# A minibinder for the endonuclease YncB

The target is YncB, a thermonuclease-family endonuclease from Flavobacteriaceae. Its binding site is a set of strands and adjoining loops, met here by a helical binder of 71 residues. All structures and binding effects below are computed predictions, not laboratory measurements.

Target sequence: MINFKSSTLLSLILLFLIGWNSYSQVLSGKVIAITDGDTFKLMTIDSIIHRIRIASIDCPEKKQAFSKRAKQFTSDAVFGKNIIVEVASTDRYGRLIAKVHYNDSLVLNEELLRNGLAWHFVKYSKDTLLQELEDHARNEKIGLWQDPSSIPPWEWRSKKKKSKKLRNNP

Starting binder: QTYRELIEDFVKDDPFLQIQAKKLYARIDNGEKLSENDKMIFYFLLKGGGQDKKEIKRIFRDLGQDEYEEE

Computed backbone of the complex, before any changes:
């Protein structure tokens, strides 16, 4: 008697979640909007619009230097194109965290680093290739590495939060 | 040339986008208010059809649709 209906409901919920994960591991679709350098919207054949966050990297925030260049690079790379994304997870905001393939053999995660338009997000990634690409861009002073005082977006966000708190408590 | 003729030329070799356009046309013709997702797709199609930002705003207004603001 106990768990008959609860067990059935749990099975249906689990099957839905498993099916959802399985469906979203590899997605293909058309990029219909660019939000910023590391975020865009992908429309799949079923007319679902997915918010894609490029995995393992962090582009400059909107008020940081190079923010517009990173956004333009991503737009030039993928906007209006059919692409393939490999989804690793979904974040707490509902964005699909993904490796982004374009132009047959290019990986946008890598190309943003190679061009000095993103940081390797070491809090979430231990990928040695991504670290090497960042190191090379830094050593060659490519893109954002032309400015020796540049700080990563996660530090920028932290500083902005502290500064806003102090201003609001004069 | 109508905005639909321009969209149809833009999507002529893309069956996926043709389906999206037909869905939007049906909703517009039925007097439906487009969802935010539908407005995003419509904006994309209008832009692909060669409409600039001002023309797109005019089209939305003329159809009685709420404006779509690009992010």
């Amino acid at each position: 008697m106990i768990n008959f209906k609860s067990s059935t409901l749990l099975s249906l919920i689990l099957l839905f979640l498993i099916g959802w994960n399985s469906y979203s591991q590899v997605l293909s679709g058309k990029v219909i909007a660019i939000t910023d350098g590391d975020t865009f919207k992908l429309m799949t054949i079923d007319s679902i619009i997915h918010r894609i966050r490029i995995a393992s990297i962090d582009c400059p925030e909107k008020k940081q230097a190079f923010s517009k260049r990173a956004k333009q690079f991503t737009s030039d790379a993928v906007f209006g194109k059919n692409i393939i994304v490999e989804v690793a997870s979904t974040d707490r905001y509902g964005r699909l965290i993904a490796k982004v393939h374009y132009n047959d053999s290019l990986v946008l995660n890598e190309e943003l680093l190679r061009n000095g338009l993103a940081w390797h997000f070491v809090k979430y990634s231990k990928d040695t290739l991504l670290q090497e690409l960042e190191d090379h861009a830094r050593n060659e002073k490519i893109g954002l590495w032309q400015d020796p005082s540049s700080i990563p977006p996660w530090e920028w966000r932290s500083k902005k939060k502290k500064s806003k708190k102090l201003r609001n408590n004069p | 040339q109508t905005y639909r003729e321009l969209i149809e030329d833009f999507v002529k070799d893309d069956p996926f986008l043709q389906i999206q356009a037909k869905k939007l046309y049906a909703r517009i013709d039925n007097g439906e208010k487009l969802s935010e997702n539908d407005k995003m797709i419509f904006y994309f199609l209008l832009k692909g059809g060669g409409q600039d930002k001002k023309e797109i705003k005019r089209i939305f207004r003329d159809l009685g649709q709420d404006e779509y603001e690009e992010e």

The site spans target residues G29 to T35, K41 to I49, and F79. The binder approaches with helix 2 (F16, L17, Q20, K23), helix 3 (N37, M40, I41, F44) and loop residues D14 and E71. Mutations are always in the binder, and each variant is built on and compared with the running best.

## Where helices 2 and 3 meet the strands

F16→A/Q20→F/K23→T/M40→W is predicted to be severely damaging. No reliable complex emerges, so any explanation is inference. Alanine removes the ring lying against target M43, T44 and I45, while Q20 and K23, both hydrogen-bonded to target S47, are replaced.

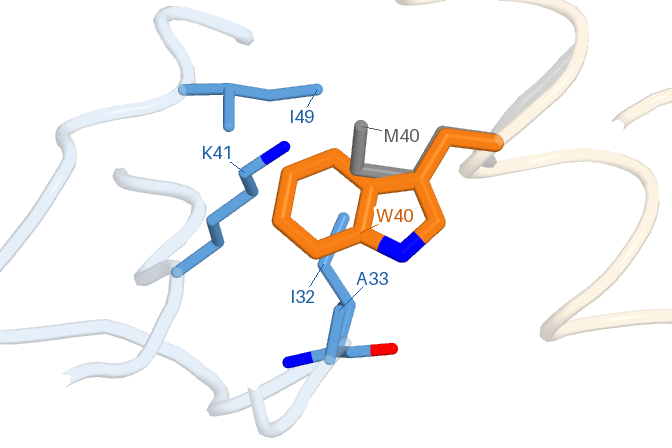
M40→W overlaid on the earlier pose near target I32, A33, K41 and I49, with the old side chain gray, the new orange and the target blue. Each close-up shows one of several predicted models, with close polar atoms joined by dashes; the description keeps to bonds found in a majority of the models.

M40→E/E70→P brings a large predicted gain. Methionine touched target I32, K41 and I49; glutamate gives up I32 but forms a salt bridge with K41. Binder N37 also gains hydrogen bonds to the backbone of target S47 and I49, and binder F16 reaches target K30. Position 70 makes no steady contact, so the charge pair is the likelier cause, though proline may contribute. This becomes the running best.

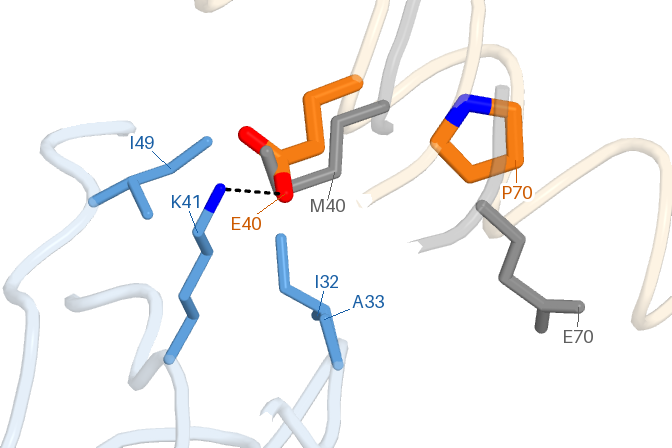
M40→E and E70→P, with target I32, A33, K41 and I49.

Y25→F/E40→M/I41→V/K53→P is expected to be a weaker binder. Methionine recovers target I32 but forfeits the salt bridge, and the shorter valine only grazes target M43 and I49, which isoleucine contacted fully. Either could explain the loss. Positions 25 and 53 have no steady target contact.

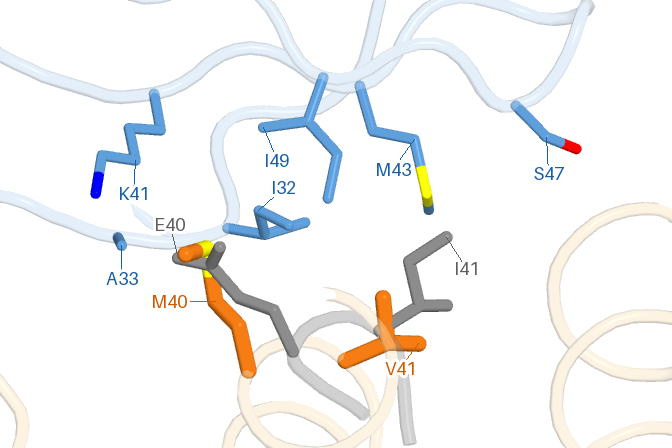
E40→M and I41→V beside target I32, A33, K41, M43, S47 and I49.

D14→Q/K23→F/N37→I/F44→M scores far below the running best, with no dependable placement. Glutamine lacks the charge that paired D14 with target K30, and the new side chains at 23 and 37 cannot hydrogen-bond as before. Methionine also replaces the ring resting on target K30, I32 and F79.

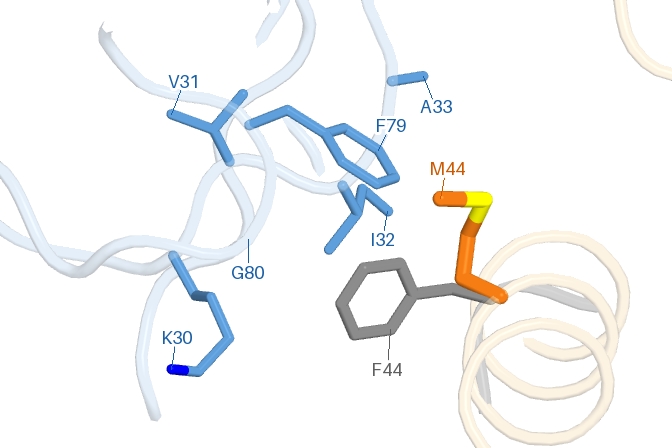
F44→M superimposed on the earlier pose, with target K30, V31, I32, A33, F79 and G80.

## Position 16 and the charged contacts

A large predicted loss follows F16→Y/L17→M/Q20→E/E40→K, and the binding geometry is uncertain. Lysine puts a positive charge where glutamate paired with target K41, probably causing repulsion. Glutamate at 20 lacks the amide hydrogens with which glutamine can bond to the backbone of target I45.

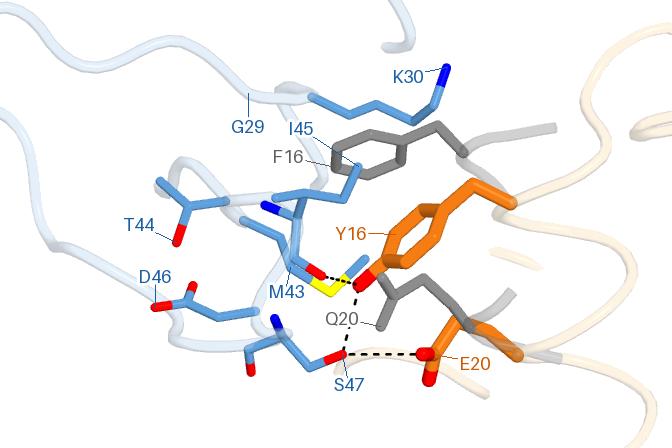
F16→Y and Q20→E near target G29, K30 and M43 through S47.

F16→Y/E40→K/F44→H/E71→G is also predicted to be very damaging, again without a trustworthy complex. Beyond repeating the charge reversal, it removes E71, which formed salt bridges with target K41 and R51. Both interface phenylalanines become more polar, so the blame cannot be divided.

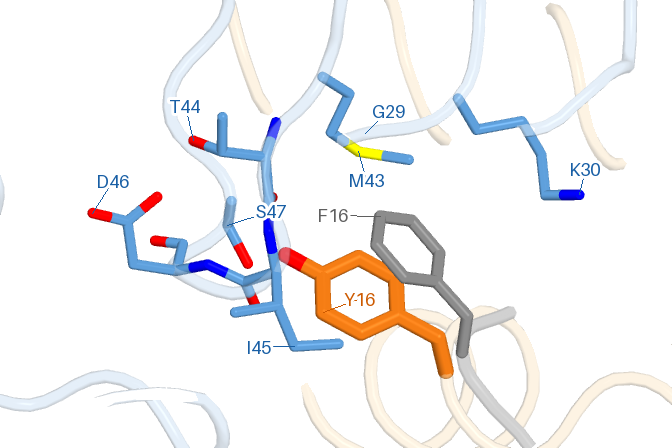
F16→Y placed on the earlier pose, with target G29, K30 and M43 through S47.

F16→V/N37→L is expected to bind much more weakly. Phenylalanine spanned target G29, K30, M43, T44 and I45, whereas valine holds no steady contact. Leucine still touches target I49 but cannot make asparagine's hydrogen bonds, and binder Q20 loses contacts too. Hydrophobicity alone seems a poor substitute for reach and polar pairing.

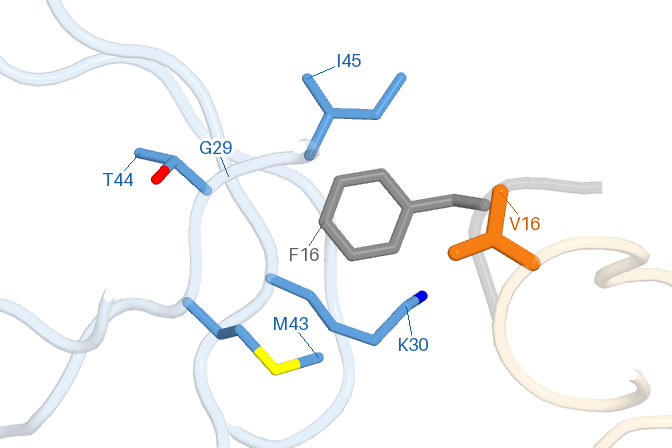
F16→V with target G29, K30, M43, T44 and I45.

F16→Y/Q20→R scores well below the running best. Tyrosine retains only target I45. Arginine still hydrogen-bonds to target S47 but loses target M43 and the bond to the I45 backbone, while binder K23 releases S47. The larger side chains may fit this stretch poorly.

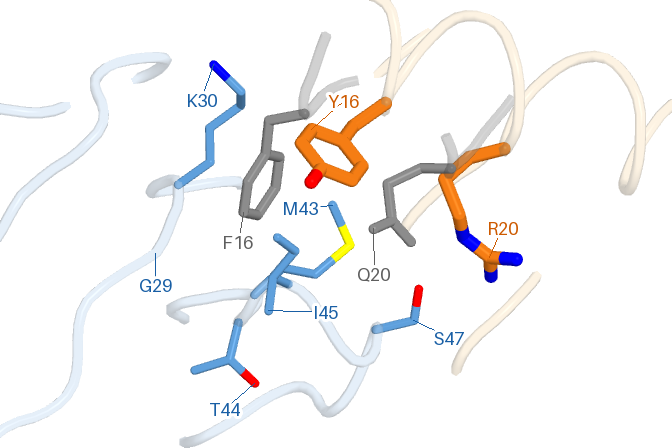
F16→Y and Q20→R beside target G29, K30, M43, T44, I45 and S47.

For D14→E/I19→V/F44→N/E71→L, the prediction is a large loss and no well-defined complex. The first two mutations are conservative. More plausibly, small, polar asparagine cannot cover target I32 and F79 as phenylalanine did, and leucine cannot sustain the salt bridges of E71.

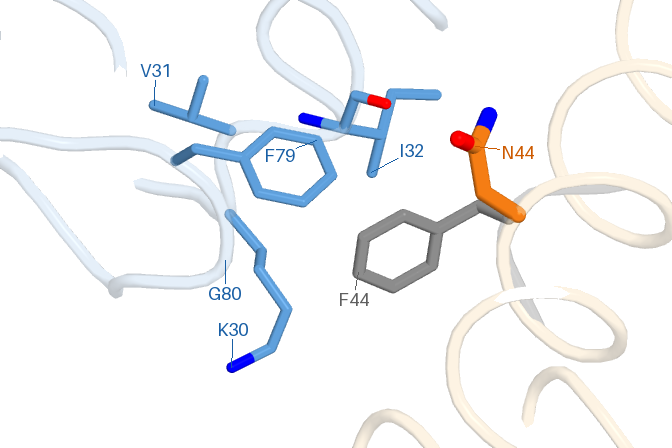
F44→N overlaid on the earlier pose, with target K30, V31, I32, F79 and G80.

D14→K/F16→R is predicted to be highly damaging, leaving the binder's position unresolved. An acid and an aromatic ring that both met target K30 become positive side chains, which probably repel that lysine.

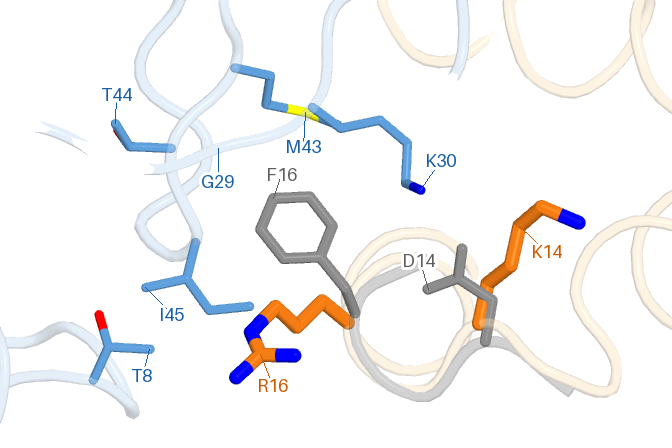
F16→R and D14→K superimposed on the earlier pose, with target T8, G29, K30, M43, T44 and I45.

## The target's 45–47 turn and the patch at I32

K23→R/I59→T/Y68→F/E69→I is predicted to be advantageous. Arginine keeps lysine's hydrogen bond to target S47 and adds one to the backbone of target I45, as its branched guanidinium group allows. The other positions make no steady target contact, so arginine is the likeliest contributor, although it is not tested alone. All four mutations enter the running best.

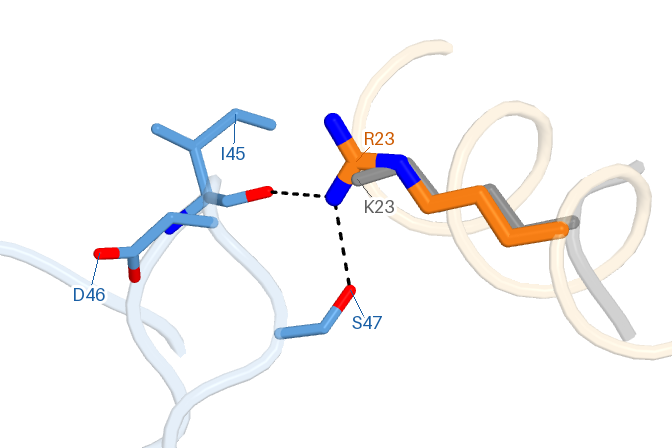
K23→R with target I45, D46 and S47.

N37→M/F44→W gives a large predicted loss. Methionine touches target I48 and I49 but gives up asparagine's backbone hydrogen bonds. Tryptophan keeps target K30 and I32 yet loses F79, so a bigger ring does not necessarily cover more of the patch.

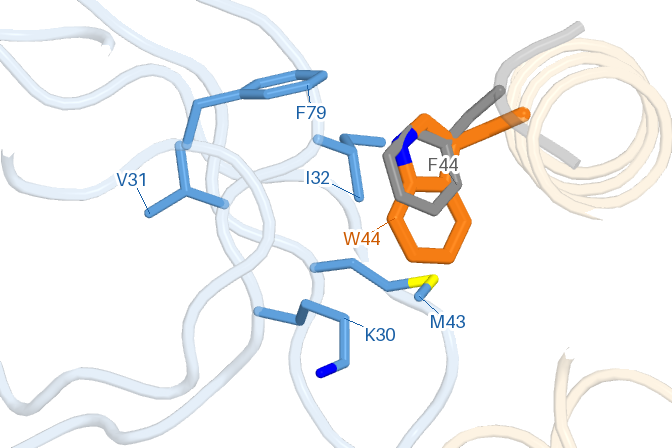
F44→W near target K30, V31, I32, M43 and F79.

F16→A/I19→F/R23→T/I41→W is expected to be a far weaker binder and yields no credible arrangement. The ring at 16 and arginine's reach to the turn are gone, and tryptophan may crowd target M43 and I49. A new ring at 19, where isoleucine only brushed target I45, apparently cannot compensate.

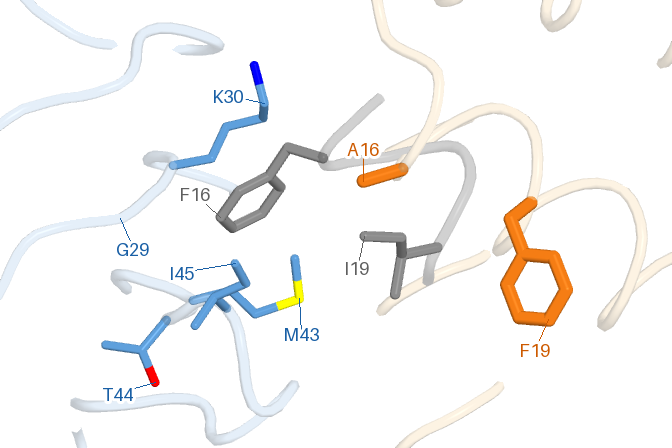
F16→A and I19→F with target G29, K30, M43, T44 and I45.

F16→Y/E40→Y scores far below the running best. Y16 gains hydrogen bonds to the backbone of target T44 and I45 but leaves target G29 and K30. Y40 touches target A33 and K41 without a salt bridge. Binder Q20, R23 and N37 also lose hydrogen bonds, suggesting that the new contacts come at the expense of established ones.

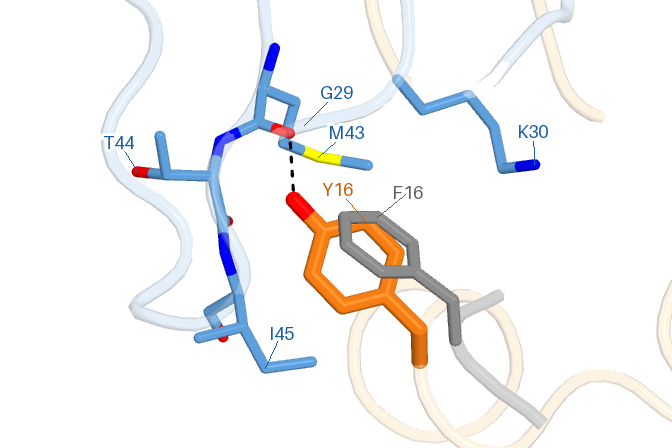
F16→Y beside target G29, K30, M43, T44 and I45.

D14→E/I19→V/Q20→H/E71→D is predicted to be strongly damaging despite modest chemical changes. The salt bridges to target K30 and K41 survive, and D71 adds a hydrogen bond to target T35. Histidine keeps the bond to target S47 but not to the I45 backbone, and valine loses touch with I45. These differences do not clearly explain so large a loss.

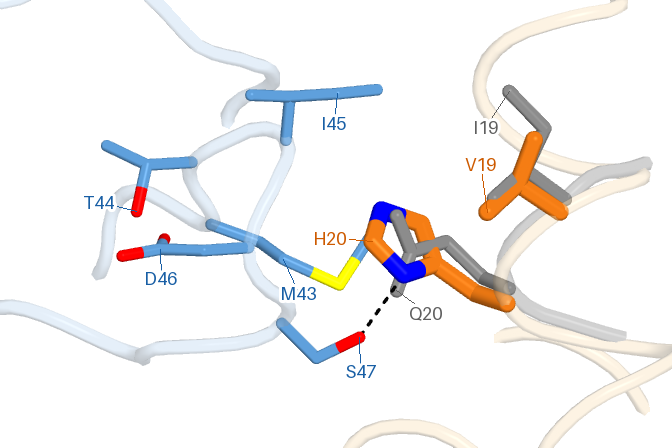
Q20→H and I19→V with target M43 through S47.

## The face of helix 3

F44→Y/L46→M is predicted to be tolerated, scoring about level with the running best. Tyrosine preserves the contacts with target K30, I32 and F79, suggesting room for a hydroxyl, and position 46 has no steady target contact. Neither mutation is carried forward.

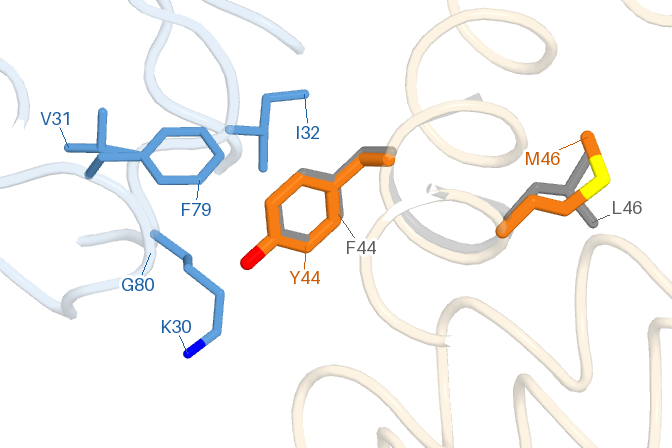
F44→Y and L46→M, with target K30, V31, I32, F79 and G80.

L17→M/E40→L/I41→A/E71→L produces a large predicted loss. Methionine keeps the contact with target K30, and L40 meets target I32, A33 and I49, but both acidic partners of target K41 disappear. Alanine retains only target M43, and binder N37 loses its backbone hydrogen bonds. The added nonpolar contact at 40 seems unable to offset these losses.

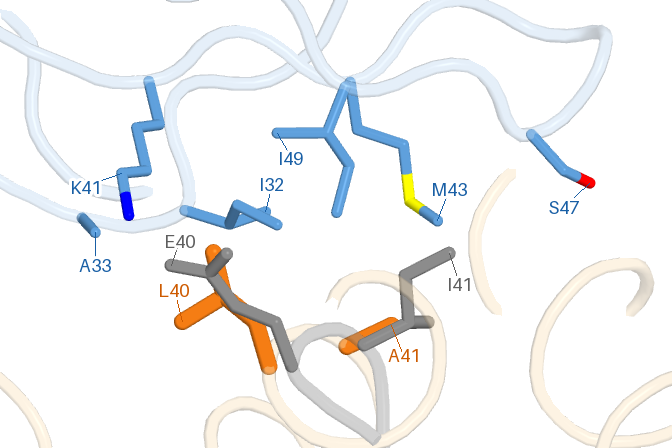
E40→L and I41→A near target I32, A33, K41, M43, S47 and I49.

## The interface as a whole

The best design carries K23→R/M40→E/I59→T/Y68→F/E69→I/E70→P. It scores far above the starting binder, and its interface is predicted with confidence.

Final binder: QTYRELIEDFVKDDPFLQIQAKRLYARIDNGEKLSENDKEIFYFLLKGGGQDKKEIKRTFRDLGQDEFIPE

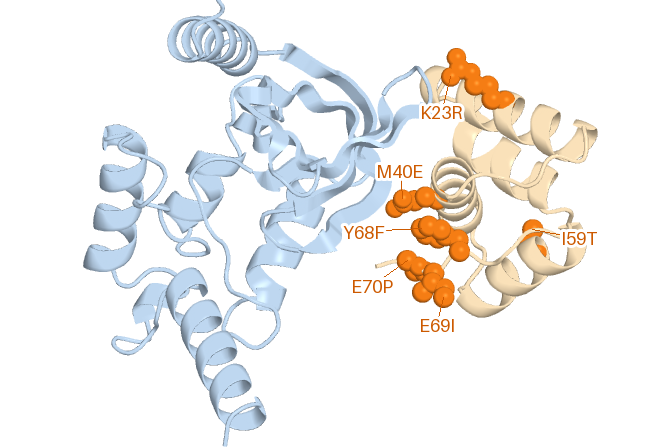
The final complex, with the target pale blue, the binder pale orange and side chains that differ from the start as orange spheres.

Because every variant combines mutations, the preferences at single positions remain inferences. The predictions favor a nonpolar center: binder F16 spanning target G29, K30 and M43 to I45, L17 against target K30, I41 against target M43 and I49, and phenylalanine or tyrosine at 44 over target I32 and F79. Around it they favor acids facing the target's lysines, with D14 at K30 and both E40 and E71 at K41. Binder Q20, R23 and N37 supply hydrogen bonds to target S47 and the backbone at I45, S47 and I49.

The predictions disfavor positive charge at binder positions 14 and 40, nonpolar replacements for N37 or the acids, and smaller side chains at 41. Every variant replacing F16 or Q20 scores far lower, even with tyrosine at 16, so both are best retained.